Design review of a minibinder against phosphoribosylformylglycinamidine cyclo-ligase

The binder covered a largely hydrophobic surface of strands, flanking helices and loops on its target, phosphoribosylformylglycinamidine cyclo-ligase from Gammaproteobacteria. The single strand of the 70-residue binder paired with target strands through backbone hydrogen bonds, while its helices lay against the surrounding surface. All structures and effects reported here were computed, not measured.

Target sequence: MHAIAHLTGGGFWENIPRVLPDNTQAVIDESSWQWPEVFNWLQTAGNVERHEMYRTFNCGVGMIIALPAPEVDKALALLNANGENAWKIGIIKASDSEQRVVIE

Starting binder sequence: QSLLEQFDQMEDAEDILKRFPPYKKALRPLLKFMKEGRKKRREAGEEEEEDVEFYLVALRATDAEIAAQL

The two are predicted to dock like this:
């Protein structure tokens, strides 16, 4: 298992599963951040479907890190103190679904 | 195996840092913190705790990463 997903080609759908334990699903909270404006423009200008936006582009998210709940507050503090902009983007839940990532 | 046991089986920190040089300043103390957490759980016999919730933390993409997609 990898500790960190870097959101490169394949975007959220292909990269986030790298941090997921077996039999789990990532549930991404779309309201936890705002897309940088360039992505809103690209979506409109290109008539790009939402699913494809999250496959093709990072939509302003560079990396995702899975952490147990007791570690999250300290992890956010460490990341922000060292020059990043970090926030809680979602949860991991138990799941037998073959769909590893849900954005809602 | 519990979710915590699976989470505690993660890749080596130096390998991670080699792949993501621009994030090294922030990732190094984070990975050290995570390693210490794994060690404490192992020493306390808490590796198999099943009620631990897991969250996803995100880092904002750099301006360079955004520009590279355009």
């Amino acid at each position: 298992m990898h500790a960190i997903a870097h959101l490169t080609g394949g975007g959220f759908w292909e990269n986030i599963p790298r941090v997921l334990p077996d039999n789990t699903q990532a549930v991404i909270d779309e309201s936890s951040w705002q897309w940088p404006e360039v992505f809103n423009w690209l979506q409109t200008a290109g008539n790009v479907e939402r699913h494809e936006m999250y496959r093709t582009f990072n939509c302003g998210v560079g990396m995702i890190i899975a952490l147990p709940a007791p570690e999250v507050d300290k992890a956010l503090a460490l990341l922000n103190a060292n020059g990043e902009n970090a926030w809680k983007i979602g949860i991991i839940k138990a799941s037998d679904s073959e769909q590893r990532v849900v954005i809602e | 195996q519990s979710l915590l046991e699976q989470f505690d089986q993660m890749e080596d920190a130096e390998d991670i840092l080699k792949r993501f040089p621009p994030y090294k300043k922030a990732l190094r103390p984070l990975l050290k913190f995570m390693k210490e957490g794994r060690k404490k759980r192992r020493e306390a016999g808490e590796e198999e705790e099943e009620d631990v919730e897991f969250y996803l933390v995100a880092l904002r993409a750099t301006d360079a990463e955004i520009a590279a997609q355009l």

Each variant carried mutations in the binder and was compared with the template, meaning the best design up to that point. The starting binder was the first template.

1. Mutating glutamate 65 to glutamine was expected to leave the strength of the complex essentially unchanged. In the binder's last helix, Glu65 had formed a hydrogen bond with target His6, and the neutral amide kept it. The contact apparently did not require a negative charge. The template stayed as it was.

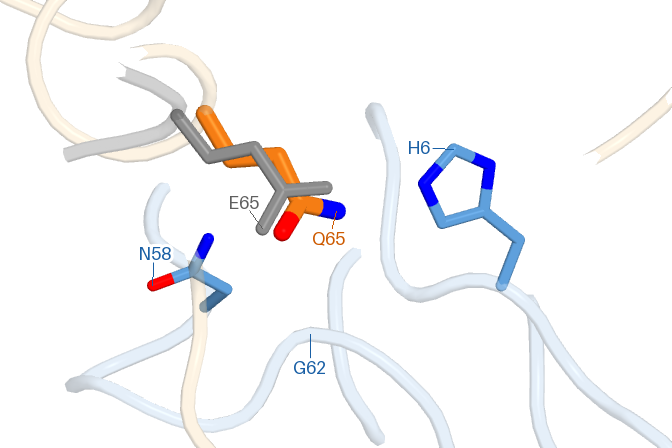
Glutamate 65 (gray) to glutamine (orange), with target His6, Asn58 and Gly62 in blue. These views use one predicted model apiece and draw its polar contacts as dashes; the text counts only contacts that most of the models share.

2. As a result of changing valine 57 to alanine, predicted affinity held about steady. This strand residue kept its backbone hydrogen bond with target Ile65 but no longer reached target Leu67 and Leu76. Those hydrophobic contacts seemed dispensable while the strand remained paired. With nothing gained, valine was retained.

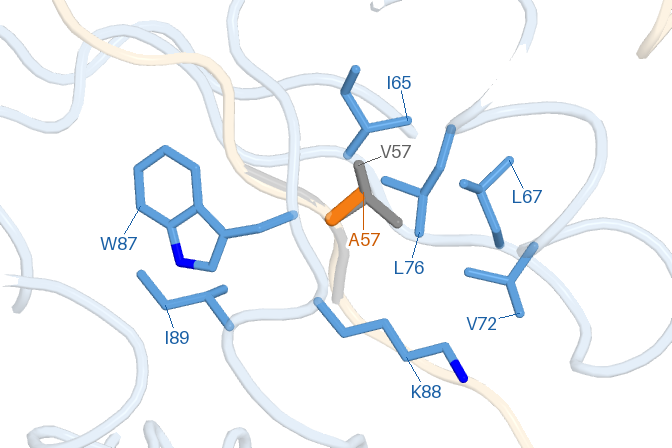
Valine 57 to alanine, with target Ile65, Leu67, Val72 and Leu76.

3. The alanine 58 to glycine variant was predicted to bind about as well as the template. Removing the methyl group from this strand position ended its packing against target Trp87 and Ile89, although the backbone bond to Trp87 survived. The methyl group appeared to contribute little on balance, and the mutation was not carried forward.

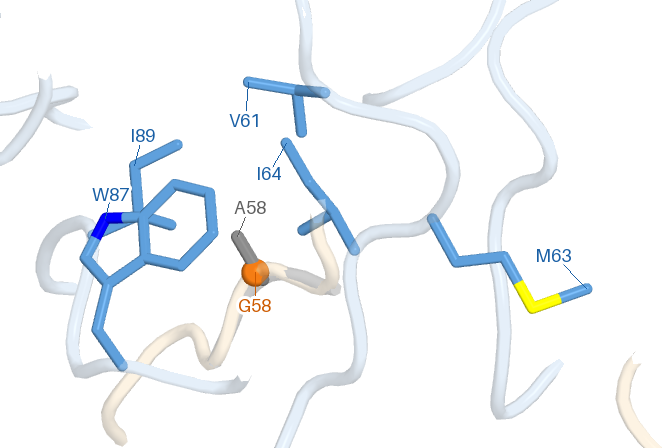
Alanine 58 to glycine, with target Val61, Trp87 and Ile89.

4. After mutation of leucine 30 to alanine, phenylalanine 33 to tyrosine and phenylalanine 54 to tyrosine, the modelled binder held the target far more loosely than the template did. In the binder's third helix, Ala30 kept target Leu79 but lost Ile65 and Ala75, and Tyr33 also lost target Ala75. On the strand, Tyr54 added target Ala66 to its existing partners. Thinner packing between the helices was a plausible cause, but no mutation was tested alone. All three were dropped.

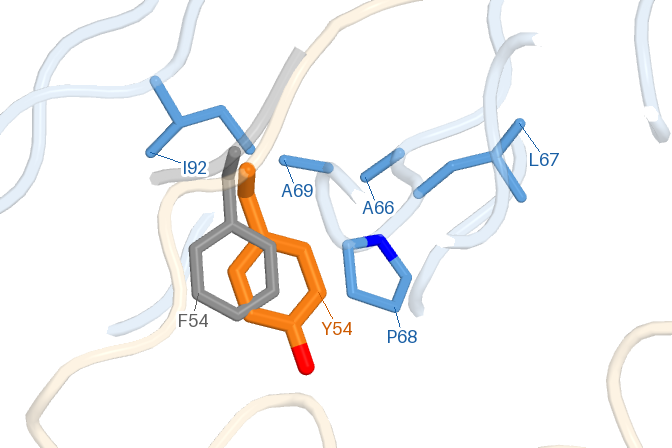
Phenylalanine 54 to tyrosine, with target Ala66, Leu67, Pro68 and Ile92.

5. For glutamate 65 to arginine, computed binding was essentially unaltered. Arginine formed a hydrogen bond with target His6, as glutamate and glutamine had. Because negative, neutral and positive side chains fared alike, charge seemed unimportant at this position. The template kept its glutamate.

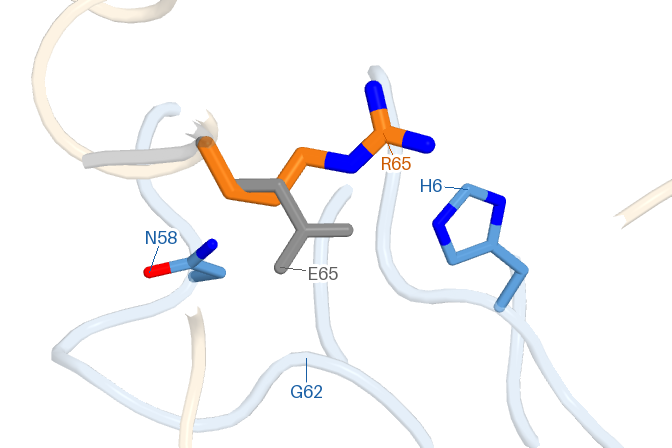
Glutamate 65 to arginine, with target His6, Asn58 and Gly62.

6. Mutating phenylalanine 33 to lysine was expected to weaken the complex. From the binder's third helix, the ring had rested across Glu71, Lys74, Ala75 and Leu78 of a target helix. Lysine kept only Leu78 and formed no salt bridge with Glu71. A slender, charged side chain probably could not replace the ring's broad nonpolar face, and phenylalanine stayed.

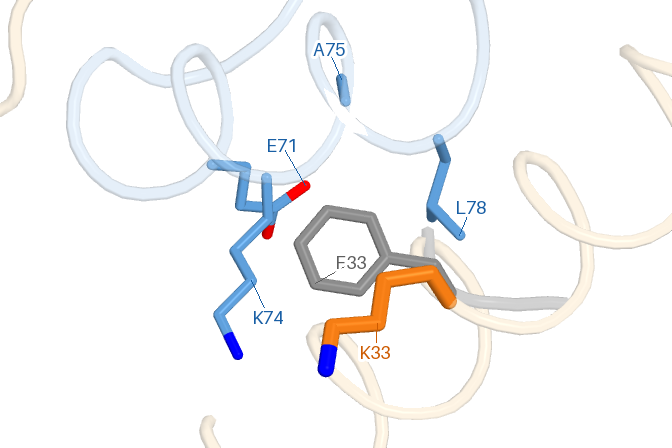
Phenylalanine 33 to lysine, with target Glu71, Lys74, Ala75 and Leu78.

7. As a result of changing phenylalanine 20 to tyrosine, leucine 56 to phenylalanine and arginine 60 to glutamine, predicted affinity increased. In a binder loop, Tyr20 kept target His6 and Met63 and added Ile4. On the strand, Phe56 remained in the hydrophobic pocket around target Ala26, Ile64, Ala66 and Ile92 and also reached Leu20. Binder Gln60 gave up packing against target Trp87 but made an additional hydrogen bond to Asn85. Fuller packing or the new bond could have helped, though the effects could not be separated. This variant became the template.

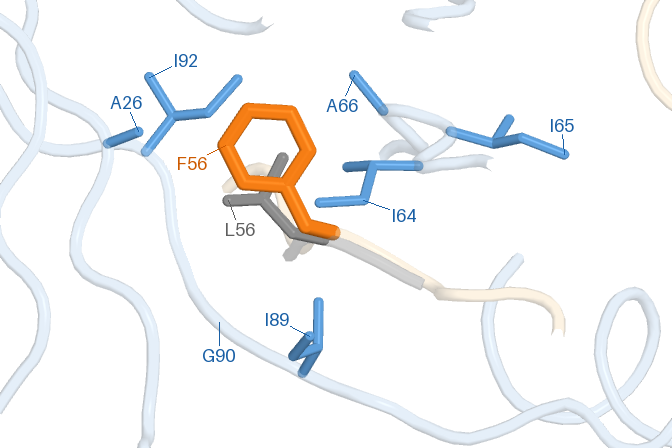
Leucine 56 to phenylalanine, with target Ala26, Ile64, Ala66 and Ile92.

8. After mutation of tyrosine 20 to leucine, the binder was predicted to grip the target more loosely than the template did. Leucine still touched target His6 and Met63 but lost Ile4. This suggested that the loop position benefited from tyrosine's reach and flat ring, beyond hydrophobicity alone. Tyrosine was kept.

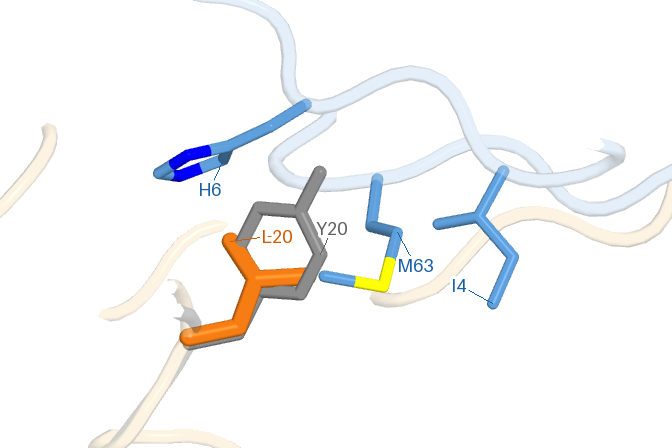
Tyrosine 20 to leucine, with target Ile4, His6 and Met63.

9. The variant combining glycine 37 to tyrosine, phenylalanine 54 to glutamine and leucine 59 to threonine was predicted to bind far less avidly than the template. In the binder's third helix, Tyr37 settled against target Glu71, which glycine had only grazed. On the strand, Gln54 lost target Ala66 and Leu67, and Thr59 stopped packing against target Met63. They gained hydrogen bonds to the target backbone at Met1 and Met63, respectively. Those bonds may have been poor compensation for hydrophobic packing, although no single mutation could be blamed. None was adopted.

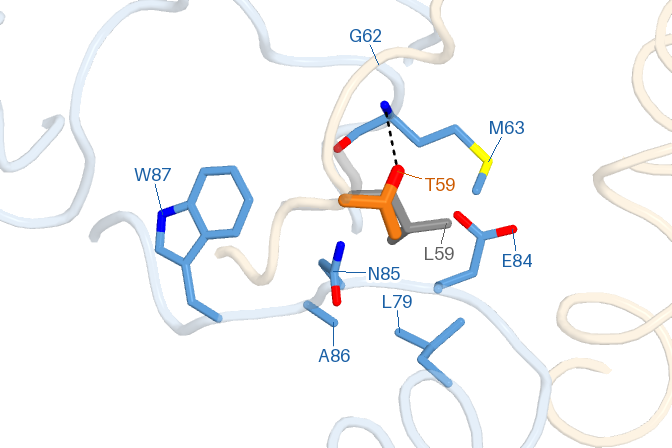
Leucine 59 to threonine, with target Gly62, Met63, Leu79 and Glu84.

10. Computed binding for methionine 34 to leucine was about the same as the template's. This residue in the binder's third helix stayed against target Leu67 and added Glu71, while binder Phe7 exchanged several partners elsewhere. A hydrophobic side chain of similar size seemed an adequate substitute, but methionine remained in the template.

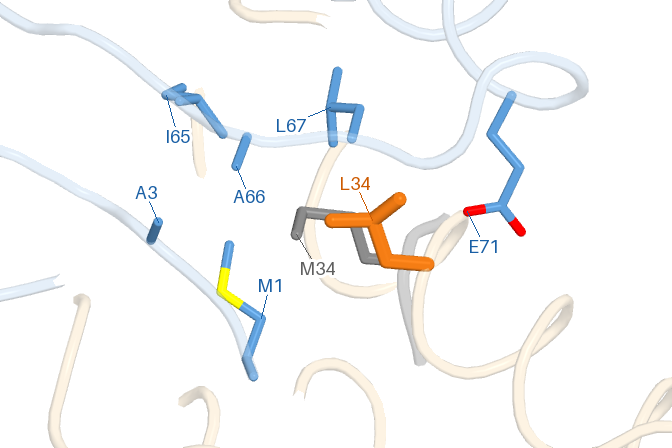
Methionine 34 to leucine, with target Ile65, Leu67 and Glu71.

11. Changing methionine 34 to tryptophan was expected to weaken the complex. Methionine had packed against target Leu67, whereas the larger indole only brushed Leu67, Pro68 and Glu71. Binder Leu4 also lost target Pro68. Since leucine had been tolerated, the rigid, bulky ring probably fitted the available space poorly. The mutation was discarded.

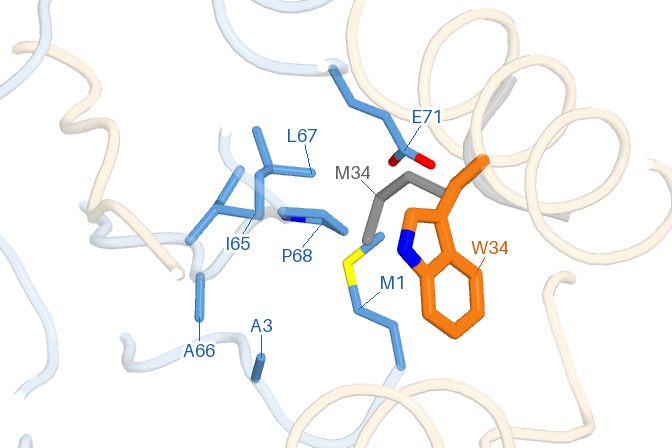
Methionine 34 to tryptophan, with target Leu67, Pro68 and Glu71.

12. As a result of mutating phenylalanine 56 to isoleucine, valine 57 to phenylalanine and leucine 59 to isoleucine, predicted affinity fell sharply. All three lay on the binder's strand. Ile56 lost target Leu20 and Ala66 while gaining Ile89, Phe57 added packing against target Ile65, Ala75 and Leu79, and Ile59 added target Ile65. With backbone pairing intact and new contacts made, the contacts did not readily explain the fall. Crowding was possible but could not be assigned to one mutation. The template was unchanged.

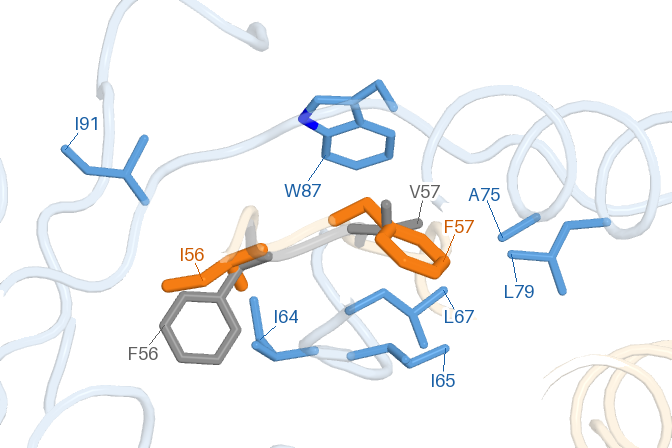
Phenylalanine 56 to isoleucine and valine 57 to phenylalanine, with target Ile64, Ile65, Leu67, Ala75 and Leu79.

13. The alanine 58 to arginine variant was predicted to bind less avidly than the template. Arginine kept target Trp87 and Ile89, reached Val61 and formed a hydrogen bond to the backbone of Asn85. However, binder Gln60 lost its own backbone bond with target Asn85, and binder Ala61 lost target Val61. The long side chain seemed to make its contacts at its neighbors' expense, and alanine stayed.

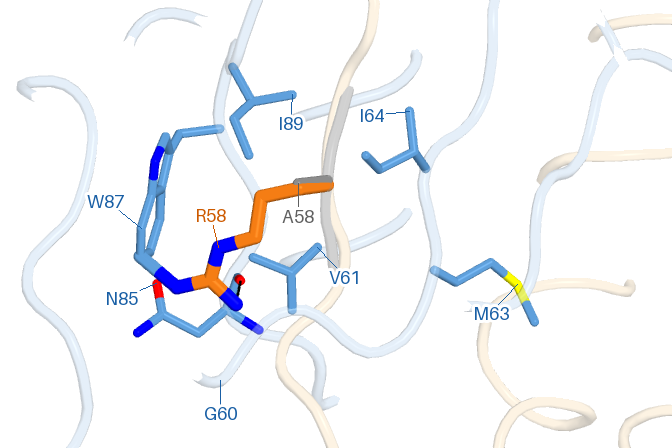
Alanine 58 to arginine, with target Val61, Asn85, Trp87 and Ile89.

14. After mutation of leucine 3 to glycine, tyrosine 20 to isoleucine and tyrosine 55 to lysine, the modelled binder held on far more loosely than the template did. Gly3, in the binder's first helix, lost target Pro21, and Ile20 in the loop made no lasting target contact. On the strand, Lys55 kept tyrosine's partners but placed a positive charge near target Lys88. Lost packing and repulsion could both have contributed, in unknown proportions. The variant was set aside.

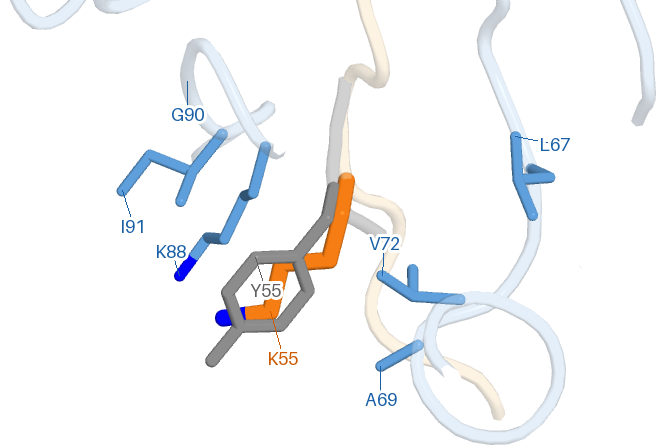
Tyrosine 55 to lysine, with target Ala69, Val72, Lys88 and Ile91.

15. For glutamine 6 to tyrosine, computed binding was tighter. In the binder's first helix, glutamine had touched target Met1 and Pro21. Tyrosine left Met1, lay against target His2, Val19, Leu20 and Pro21, and formed hydrogen bonds to the backbone of Val19 and Leu20. A ring tipped with a hydroxyl probably suited this patch because it could cover nonpolar surface and also engage backbone polar groups. This variant became the template.

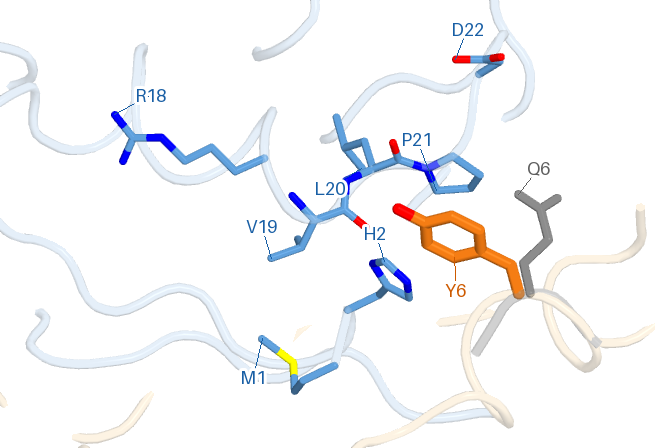
Glutamine 6 to tyrosine, with target Met1, His2, Val19, Leu20 and Pro21.

16. Mutating leucine 59 to methionine was expected to weaken the complex. This strand residue kept its backbone bonds and its packing against target Met63, Leu79 and Glu84, and it added Ile65. In the third helix, however, binder Tyr23 lost target Glu84, and binder Ala26 lost target Leu79 and Asn82. The longer side chain may have disturbed the seating of that helix. Leucine was retained.

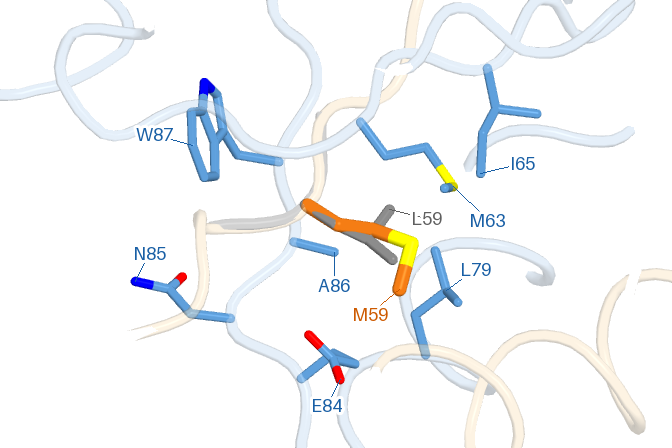
Leucine 59 to methionine, with target Met63, Ile65, Leu79 and Glu84.

17. As a result of changing alanine 58 to glutamate, predicted affinity decreased greatly. Like arginine, glutamate kept target Trp87 and Ile89 and reached Val61, while binder Ala61 lost its contact with that valine. Crowding, compounded by the cost of placing a carboxylate among nonpolar side chains, was a reasonable explanation and agreed with the tolerance for glycine. Alanine again stayed.

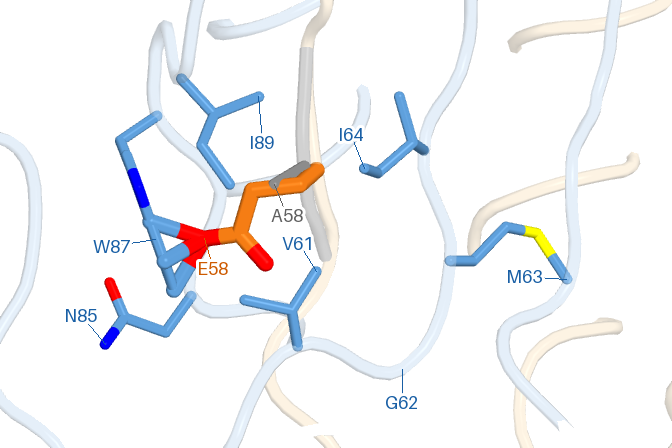
Alanine 58 to glutamate, with target Val61, Trp87 and Ile89.

18. The variant with tyrosine 23 to histidine, proline 29 to leucine and leucine 70 to glutamate was predicted to bind far less avidly than the template. In the binder's third helix, His23 kept target Met63 and Glu84 and added a hydrogen bond to the latter. Leu29 packed against target Leu78 and Asn82, which proline had scarcely reached, but binder Ala26 and Leu30 lost contacts with the same target helix. At the binder's end, Glu70 lost leucine's hold on target Val38 and Leu42. Either that hydrophobic loss or the altered helix packing might have been responsible. None of the mutations was kept.

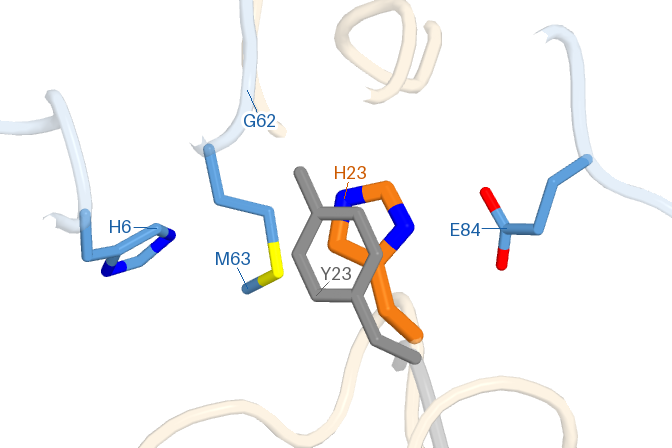
Tyrosine 23 to histidine, with target His6, Met63 and Glu84.

19. After mutation of tyrosine 6 to lysine, tyrosine 23 to arginine and phenylalanine 56 to methionine, the binder was predicted to hold the target more loosely than the template did. Binder Lys6 kept target Pro21 and bonded to the backbone of Asp22 but lost His2, Val19 and Leu20. Binder Arg23 formed a salt bridge with target Glu84, and Met56 on the strand exchanged target Ala66 for Ile28. Losing Tyr6 plausibly mattered, given its effect alone, though the other mutations could have contributed. The template stood.

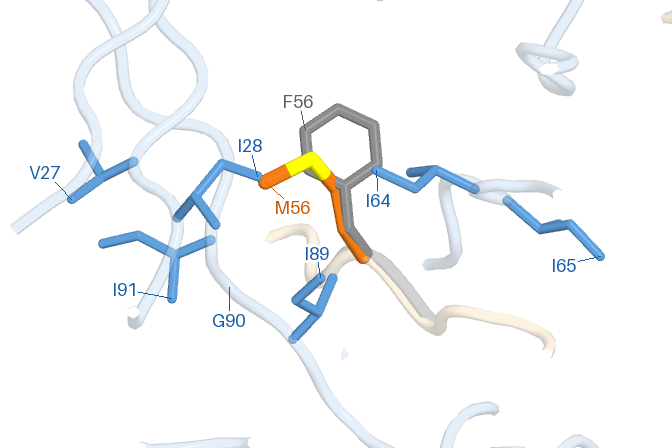
Phenylalanine 56 to methionine, with target Ile28, Ile64, Gly90 and Ile91.

The best design overall was variant 15, which had a confidently modelled interface and was predicted to bind more tightly than the starting binder. It carried glutamine 6 to tyrosine, phenylalanine 20 to tyrosine, leucine 56 to phenylalanine and arginine 60 to glutamine.

Final binder sequence: QSLLEYFDQMEDAEDILKRYPPYKKALRPLLKFMKEGRKKRREAGEEEEEDVEFYFVALQATDAEIAAQL

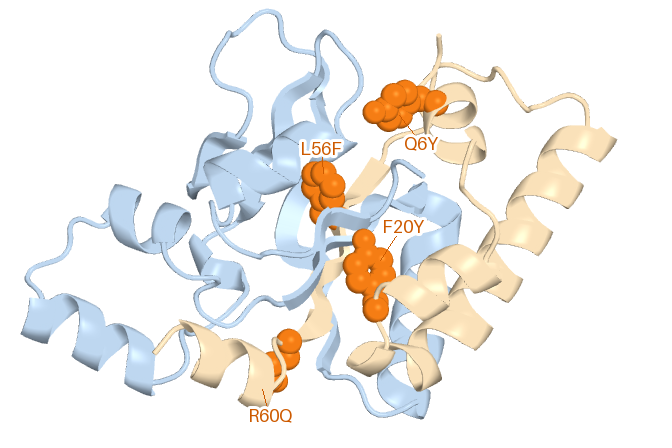
The whole final complex, with the target in pale blue, the binder in pale orange and the side chains that differ from the start as orange spheres.

The predictions favored a binder built around residues 53 to 61, paired through the backbone with the target on both sides. Along that stretch they favored a small side chain at position 58 and leucine over methionine at 59, while 57 accepted valine or alanine. The best design had aromatic rings at 54, 55 and 56 against largely hydrophobic surface, and glutamine at 60 against target Asn85, although evidence for these came only from combined mutations.

Around the strand, single mutations supported binder Tyr6 against target Val19 to Pro21, binder Tyr20 against target Ile4, His6 and Met63, and binder Phe33 across the target helix bearing Ala75 and Leu78. Binder position 34 accepted methionine or leucine, and 65 accepted each hydrogen-bonding side chain tried, regardless of charge. Keeping the binder's leucines at 30 and 70 looked prudent but was not tested separately. The predictions disfavored long charged residues at 58, lysine at 33, tryptophan at 34 and leucine at 20. Added contacts alone were a poor guide to predicted affinity, particularly when neighboring binder residues lost theirs.